Biochemist: What surface does the binder cover on our target, ethylene-inducing xylanase 5 from Hypocreomycetidae?

The target is MLKSLVVLLLTSRVIAFPTLDTDQTAALHKPQATPNSQGTHGGFFYYWWSDGQSPAAYTNLDGGSYCLRWESGGNLIGGKGWSPGTDNRTIQISGTFQGVENSYLAVYGWLETPKVEYYIVEYHGVFNPAYDAQILGTVICDGSVYDISRSTRVSSGGTKILPRYWSVRRNKRTGGTVQTGCHFDAWRSTGLSAADHGFQIVATEGYFSSGFAEMTVADTSAEE

The starting binder is EMTPEEYFMVLYRSMVSYARYLLKFPEDDDESLGKFFIDEFEKMTPEEQERLLKMIEEALAKE

A model of the two together, with the target as the first chain:
């Protein structure tokens, strides 16, 4: 019998929350996150999204650089890259990533035919986000084996199935070169459909965690 | 590389954050994260398990 630790805690009613409505400050007593936005900055597409449950500061820096500092509470993701993405981009990733808790450094994006959220995970903390995903195989890209998997989730509102594709790097790193074509080709070889790019960014994701990242991204495809 | 105590504290903080979230949004659970937490909890000694549960209860009671 599998028991979720969270379900056990909730069903046992071990938590007694007094309703504390303290009017002590006119300021804020809820977490503040930089407002959600996307656009172009420094010649790069950027995307920033938070569920509003984490204090977080996302800042676009010069060129392909961004900074993200966050505290635990919920889910958030931000970064810079391109809209649209491509199958065959050589991405250079550098900077400082301090996300040892449950956080990810990944090439993150969307495919539109069918609609798919995808991750090429370069680093994850203690929780592998593909932990219970359906294993499809492996690929060797950019000096490491990656585990290929898929998962599905139901969207908010309960009416859409949202597939997710994963490549999770076994030799975790916080920078280096990512040849995206290696992953898209491998995913197709396992039978996954991958077509019509939405955006494609080098993202920092926080997931019930705290952390800091100052990342720089570049497209070095033309230097080949 | 994390020491065992550093790893324990990281799990603890993440579990508390997730538990607080689920109290607000009970229908928005993540089965994969939940399974991971249970699997890690089951690897612990009885003493570590008791310590963790007590710490989580205390943290959630403060909110």
């Amino acid at each position: 019998m599998l028991k979720s630790l969270v379900v056990l805690l909730l069903t046992s009613r071990v938590i007694a929350f007094p309703t504390l409505d303290t009017d002590q400050t006119a300021a804020l007593h809820k977490p503040q996150a930089t407002p959600n936005s996307q656009g172009t900055h420094g010649g790069f597409f950027y995307y920033w999204w938070s569920d509003g449950q984490s204090p977080a500061a996302y800042t676009n820096l010069d060129g392909g650089s961004y900074c993200l500092r966050w505290e635990s509470g919920g889910n958030l993701i931000g970064g810079k890259g391109w809209s649209p993405g491509t199958d065959n981009r050589t991405i250079q990733i550098s900077g400082t990533f301090q996300g040892v808790e449950n956080s990810y450094l990944a090439v993150y994006g969307w495919l539109e035919t069918p609609k798919v959220e995808y991750y090429i995970v370069e680093y994850h903390g203690v929780f592998n986000p593909a932990y219970d995903a359906q294993i499809l195989g492996t690929v060797i890209c950019d000096g490491s084996v990656y585990d290929i998997s898929r998962s599905t989730r139901v969207s908010s509102g309960g009416t859409k199935i949202l597939p997710r594709y994963w490549s999770v790097r076994r030799n975790k790193r916080t920078g280096g070169t990512v040849q995206t074509g290696c992953h898209f080709d491998a995913w197709r070889s396992t039978g996954l459909s991958a077509a019509d790019h939405g955006f494609q960014i080098v993202a920092t994701e926080g997931y019930f965690s705290s952390g800091f990242a100052e990342m720089t991204v570049a497209d070095t495809s033309a230097e080949e | 590389e994390m020491t065992p105590e550093e790893y324990f504290m990281v799990l603890y903080r993440s579990m508390v954050s997730y538990a607080r979230y689920l109290l607000k949004f009970p229908e928005d659970d993540d089965e994969s994260l939940g399974k991971f937490f249970i699997d890690e909890f089951e690897k612990m000694t009885p003493e570590e398990q008791e310590r963790l549960l007590k710490m989580i209860e205390e943290a959630l009671a403060k909110e």

Structural biologist: A patch of loops and a strand, rich in aromatics, plus the helical N-terminus. The structures and verdicts are all computed predictions, not assay results. Mutated residues are the binder's, and their contact partners are the target's.

Biochemist: The first design has aspartate in place of Tyr7, lysine for Ile38, methionine for Phe41 and tyrosine for Leu53. Tyr7 rests on Val126, the others against the N-terminal helix. Is binding impaired?

Structural biologist: Yes, severely, in the prediction. The binder shifts: Tyr53 meets Val6 and Val7, Lys38 meets Thr11, and Met41 grazes Leu10. Asp7 and the binder's Met2 lose Val126, which may be the cost.

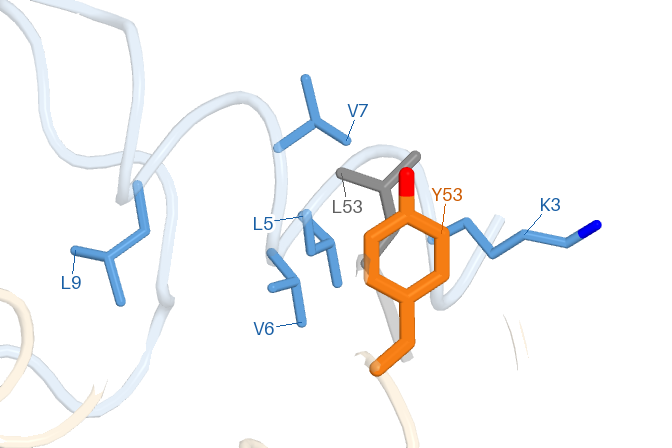
Tyrosine in place of Leu53 near target Leu5, Val6 and Val7, with the old side chain gray, the new orange and the target blue. Dashes in these pictures mark polar contacts in a single prediction; only those that persist from model to model count as bonds in the text.

Biochemist: Next, methionine in place of Val10, phenylalanine for Leu11, valine for Phe36 and methionine for Glu63. The first three touch Val126, and Phe36 also Phe127 and Tyr131; Glu63 is free. Better, or not?

Structural biologist: Not. Predicted binding is far worse, with no reliable placement. Shrinking Phe36 plausibly hollows out a hydrophobic contact.

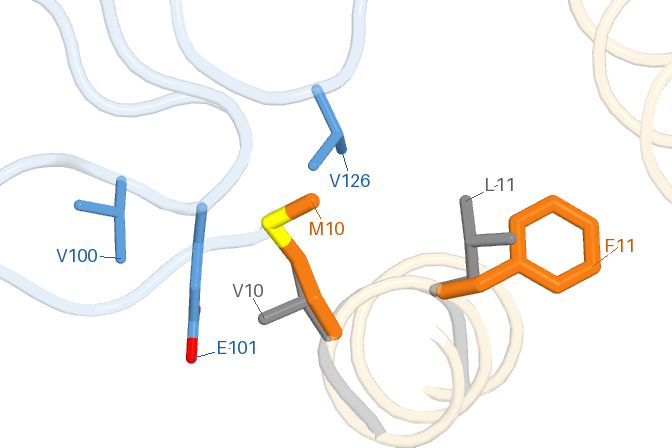
Methionine in place of Val10 and phenylalanine for Leu11, overlaid on the parent pose by target Glu101 and Val126.

Biochemist: Take valine in place of Leu11, glutamine for Asp30, tyrosine for Gly34 and methionine for Phe41. Asp30 hydrogen-bonds to Tyr207; the others lie by Val126, Ser4 and Leu5, respectively. A stronger binder?

Structural biologist: No, a weaker one, as modelled. Gln30 keeps the bond and Tyr34 reaches Val7, but the binder moves and its Ser17 loses a hydrogen bond to Gly73. Tyrosine's bulk may be responsible.

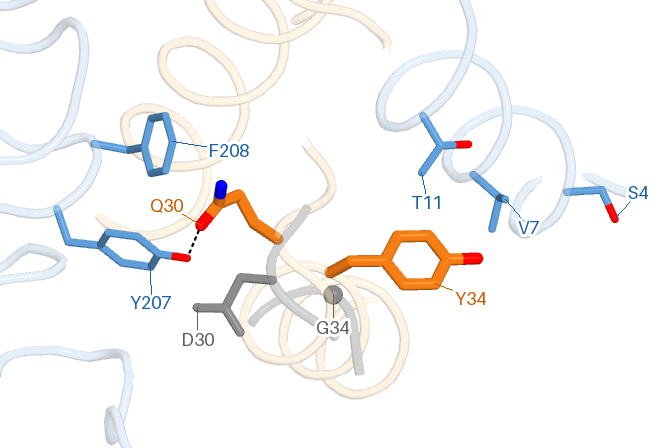
Tyrosine in place of Gly34 and glutamine for Asp30, with target Val7, Tyr207 and Phe208.

Biochemist: What do glutamate in place of Asp29, lysine for Glu31 and glutamine for Leu53 do to affinity? Only Leu53 makes contact, brushing Leu5 and Leu9.

Structural biologist: They raise predicted affinity, and this becomes the parent sequence. Gln53 settles against Leu9, while the other two stay clear. The contacts don't really explain the gain.

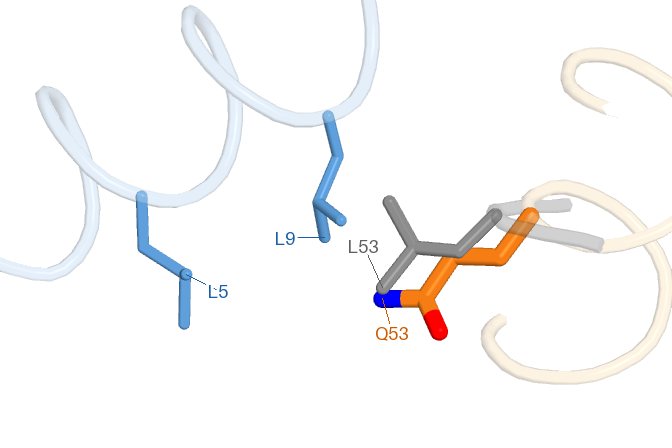
Glutamine in place of Leu53, beside target Leu5 and Leu9.

Biochemist: How is binding affected by leucine in place of Tyr7, tyrosine for Leu23, valine for Pro26 and methionine for Phe36? Tyr7 and Phe36 share Val126, Leu23 touches Val14, and Pro26 nothing.

Structural biologist: Very negatively, by prediction, and the placement is uncertain. Removing two rings from Val126 is a plausible cause.

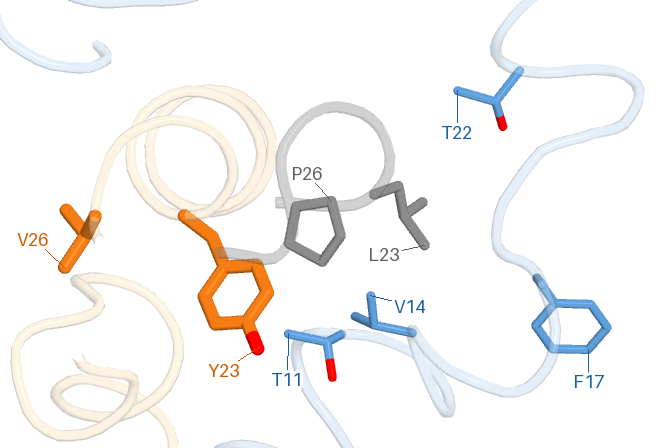
Tyrosine in place of Leu23 and valine for Pro26, overlaid on the parent pose near target Val14 and Phe17.

Biochemist: Tyr21 lies on the target's Gln53 and Phe208, Leu23 on Val14, Ile38 on Val7, and Leu60 barely on Leu10. Do histidine, phenylalanine, glutamine and glutamate in their respective places impair binding?

Structural biologist: Yes, predicted binding falls sharply. His21 hydrogen-bonds to the target's Gln53 and Gly74, but the binder shifts, and its Ser14 and Ser17 lose their bonds to Phe208 and Gly73. The new contacts apparently don't compensate.

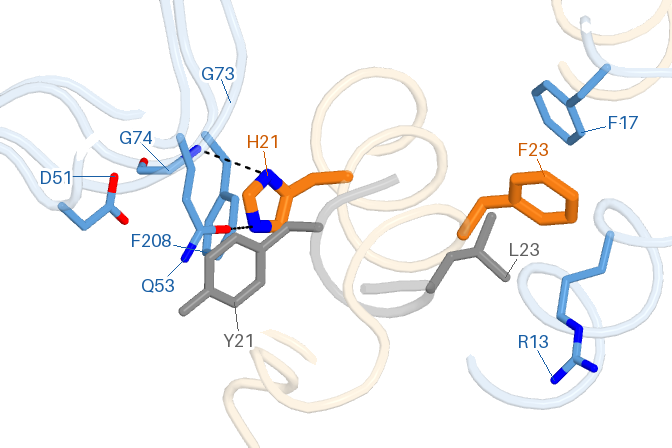
Histidine in place of Tyr21 and phenylalanine for Leu23, near target Arg13, Gln53 and Phe208.

Biochemist: Is binding better with phenylalanine in place of Tyr21, glutamine for Leu23, alanine for Leu33 and valine for Phe37? Leu33 nestles among Phe127, Tyr207 and Phe208; the others touch Phe208, Val14 and Leu10, respectively.

Structural biologist: No, it's computed to be much worse, without a dependable pose. Alanine probably underfills that aromatic cluster.

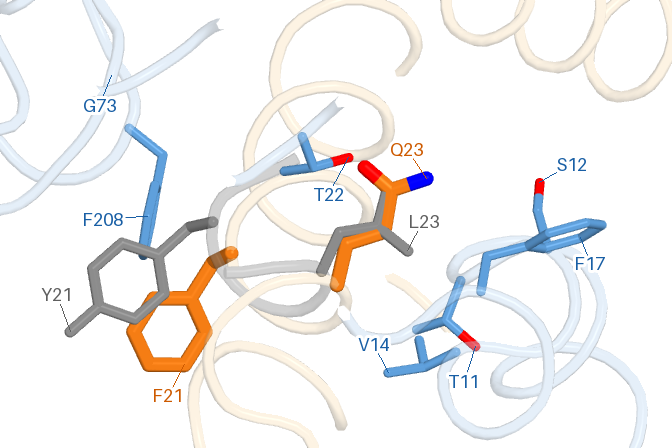
Phenylalanine in place of Tyr21 and glutamine for Leu23, overlaid on the parent pose near target Val14 and Phe208.

Biochemist: Now leucine in place of both Val10 and Ser17, and valine for Phe36. Val10 and Phe36 contact Val126; Ser17 bonds to Gly73's backbone. Is this variant stronger?

Structural biologist: No, far weaker in the prediction, with no settled position. Leucine can't make serine's hydrogen bond, and Phe36's ring is gone again; either could matter.

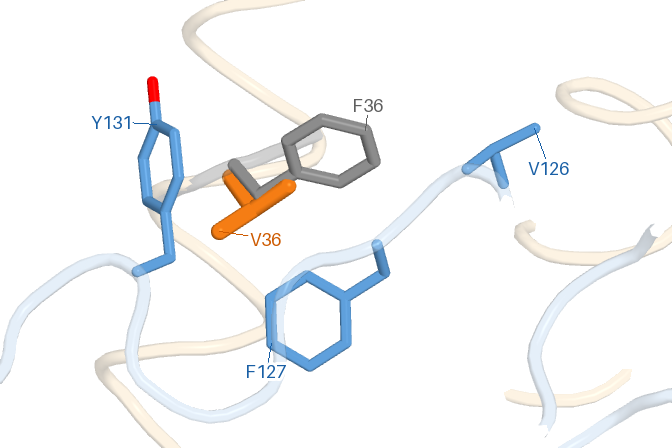
Valine in place of Phe36, overlaid on the parent pose by target Val126, Phe127 and Tyr131.

Biochemist: Lys24 hydrogen-bonds to the target's Gln53 and Ser32 to Asp132's backbone; Ile38 touches Val7, and Ile56 Leu10. What do glutamine, lysine, tryptophan and phenylalanine in their respective places do to affinity?

Structural biologist: They greatly reduce predicted affinity, leaving the pose unclear. Disturbed hydrogen bonds or crowding by the new rings might explain it.

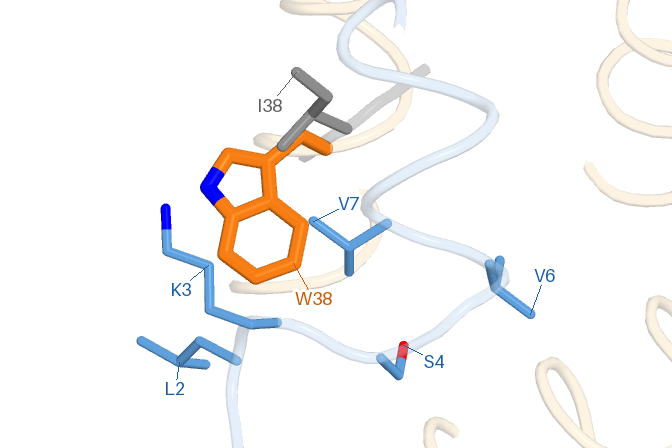
Tryptophan in place of Ile38, overlaid near target Lys3, Ser4 and Val7.

Biochemist: How is binding affected by glutamine in place of Arg13, valine for Leu23 and tryptophan for Leu33? Arg13 salt-bridges to Glu101, Leu23 touches Val14, and Leu33 fills the aromatic cluster.

Structural biologist: Very badly, as modelled, and no convincing pose emerges. Glutamine lacks the pairing charge, and tryptophan may be too large.

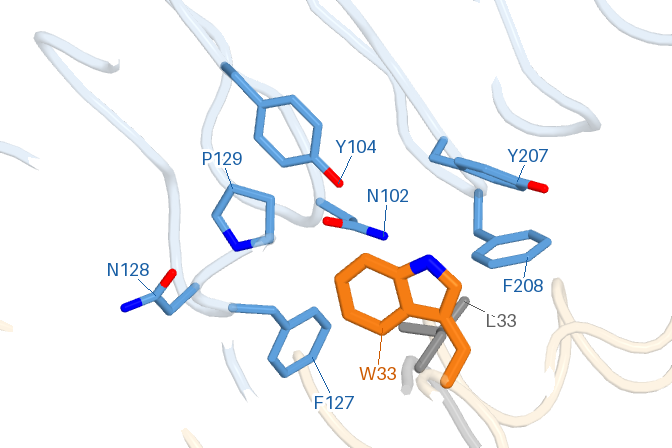
Tryptophan in place of Leu33, overlaid among target Phe127, Tyr207 and Phe208.

Biochemist: Next, isoleucine in place of both Ser14 and Leu23, glycine for Glu27 and threonine for Gly34. Ser14 bonds to Phe208's backbone, Leu23 touches Val14, and the others are free. Is binding impaired?

Structural biologist: No, predicted binding improves, making this the parent sequence. The binder shifts, Ile14 packs against Asn102, and the other three have no lasting contact. That packing may outweigh the lost hydrogen bond, though no design isolates it.

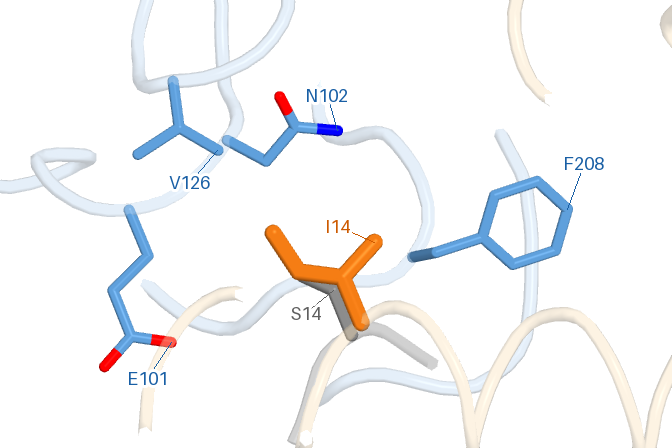
Isoleucine in place of Ser14, near target Asn102 and Phe208.

Biochemist: Consider isoleucine in place of Phe25, lysine for Glu29, proline for Leu33 and leucine for Glu63. Phe25 leans on the target's Gln53, Glu29 is free, Leu33 sits in the cluster, and Glu63 skims Thr22. Better, or not?

Structural biologist: Not. The prediction is far worse, with no trustworthy placement. Proline likely disrupts the binder's second helix as well as its packing.

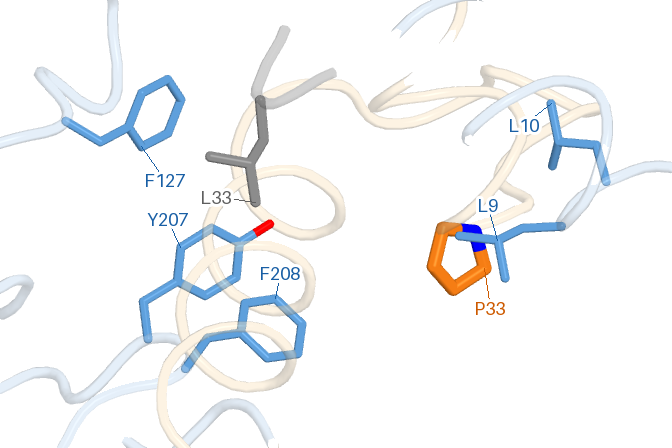
Proline in place of Leu33, overlaid on the parent pose by target Phe127, Tyr207 and Phe208.

Biochemist: Is it stronger with phenylalanine in place of Tyr7, asparagine for Asp30, tyrosine for Phe37 and arginine for the binder's Gln53? Tyr7 contacts Val126, Asp30 bonds to Tyr207, Phe37 is now off the target, and Gln53 grazes Leu5.

Structural biologist: No, it's expected to be much weaker, and its pose is unresolved. These mostly conservative mutations offer no clear explanation.

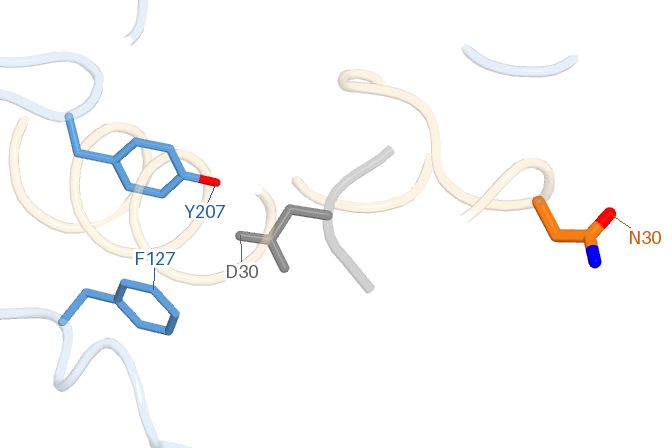
Asparagine in place of Asp30, overlaid on the parent pose near target Phe127 and Tyr207.

Biochemist: What do arginine in place of Ser17, serine for Glu29 and tyrosine for Phe36 do to affinity? Ser17 bonds to Gly73, Glu29 is free, and Phe36 meets Val126, Phe127 and Tyr131.

Structural biologist: They cut predicted affinity steeply, with no firm pose. Arginine may not fit serine's space, and tyrosine's hydroxyl may suit its hydrophobic neighbors poorly.

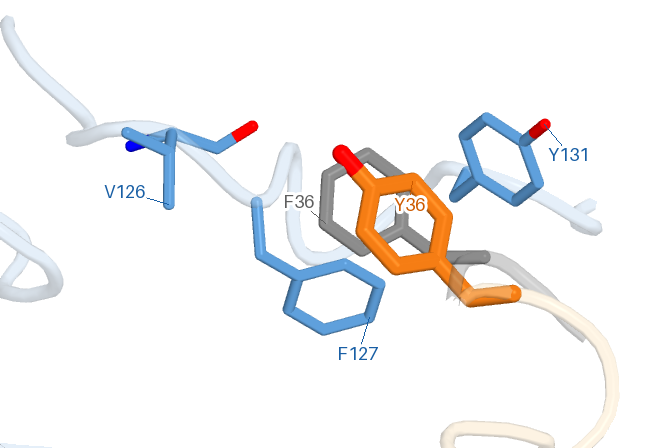
Tyrosine in place of Phe36, overlaid on the parent pose by target Val126, Phe127 and Tyr131.

Biochemist: How is binding affected by leucine in place of Met2, glycine for Arg13 and asparagine for Tyr21? They contact Val126, Glu101 and Phe208, respectively.

Structural biologist: Very negatively, in the model, which can't place the binder reliably. Losing both a salt bridge and an aromatic contact is the likely reason.

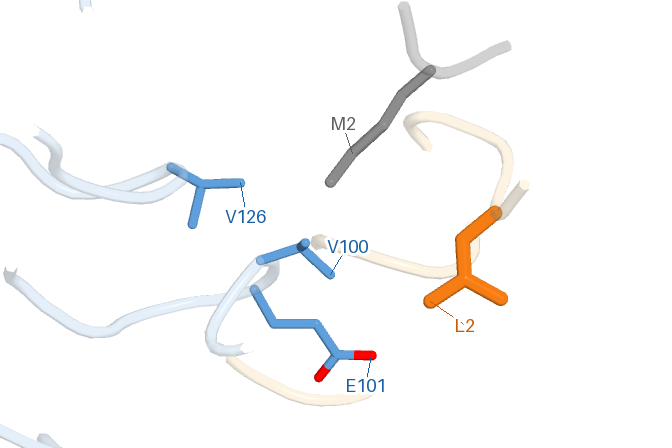
Leucine in place of Met2, overlaid on the parent pose near target Val100 and Val126.

Biochemist: Do tyrosine in place of Ser32, glutamate for Lys35, leucine for Phe37 and glutamine for Glu63 impair binding? Ser32 and Lys35 both contact Asp132; the others touch little or nothing.

Structural biologist: Yes, heavily, by prediction. The binder shifts, Tyr32 rests on Asp132 without serine's hydrogen bond, and Glu35 brings a negative charge close to that aspartate, probably repelling it.

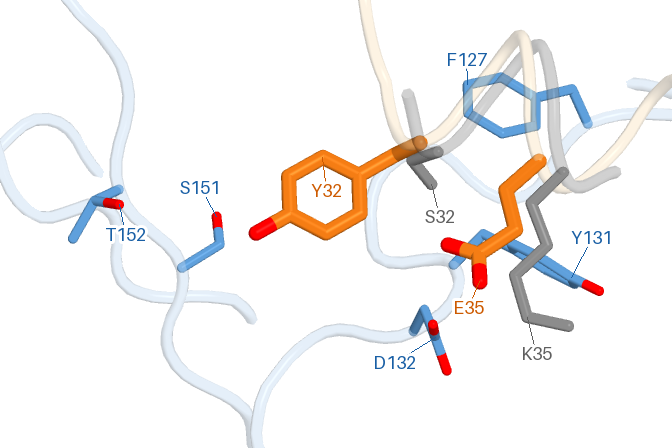
Tyrosine in place of Ser32 and glutamate for Lys35, by target Tyr131 and Asp132.

Biochemist: Is binding better with phenylalanine in place of Tyr7, leucine for Phe25 and methionine for Ile56? They touch the target's Val126, Gln53 and Leu5, respectively.

Structural biologist: No, predicted binding is far worse, and the pose is uncertain. Every design altering Tyr7 or Phe25 fares poorly, but the contacts don't say why such mild mutations would.

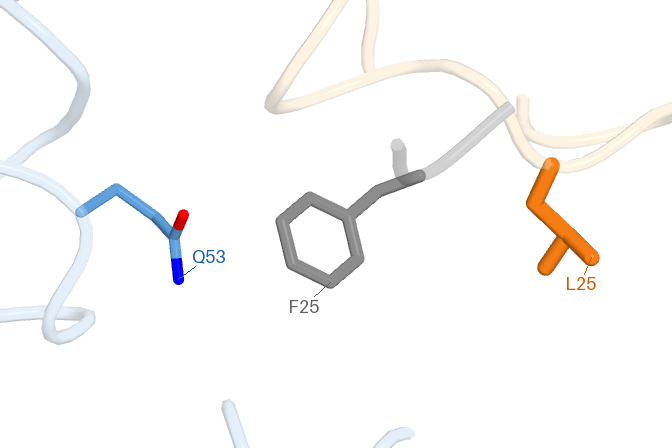
Leucine in place of Phe25, overlaid on the parent pose beside target Gln53.

Biochemist: Which design is best overall?

Structural biologist: The one carrying Ile14, Ile23, Gly27, Glu29, Lys31, Thr34 and Gln53. It is predicted to bind far better than the start, with a confidently modelled interface.

Its sequence is EMTPEEYFMVLYRIMVSYARYLIKFPGDEDKSLTKFFIDEFEKMTPEEQERLQKMIEEALAKE

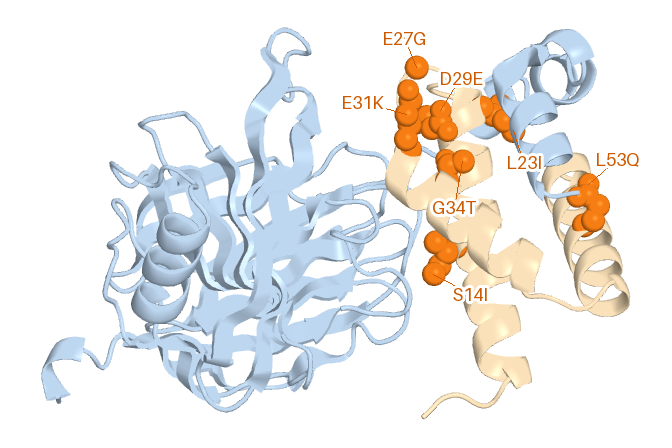
The final complex, with the target pale blue, the binder pale orange and side chains differing from the start as orange spheres.

Biochemist: So what does this target want?

Structural biologist: The predictions favor hydrophobic packing: the binder's Leu33 among the target's Phe127, Tyr207 and Phe208; Phe36, Tyr7 and Val10 around Val126; Tyr21 on Phe208; and Ile14 against Asn102. They also favor polar partners: the binder's Arg13 for Glu101, a small Ser17 for Gly73's backbone, Asp30 for Tyr207, and Ser32 and Lys35 for Asp132. They disfavor resizing binder residues 33 and 36, removing Arg13's charge, and putting an acid beside the target's Asp132. Since mutations always come in groups, each single-position preference remains an inference.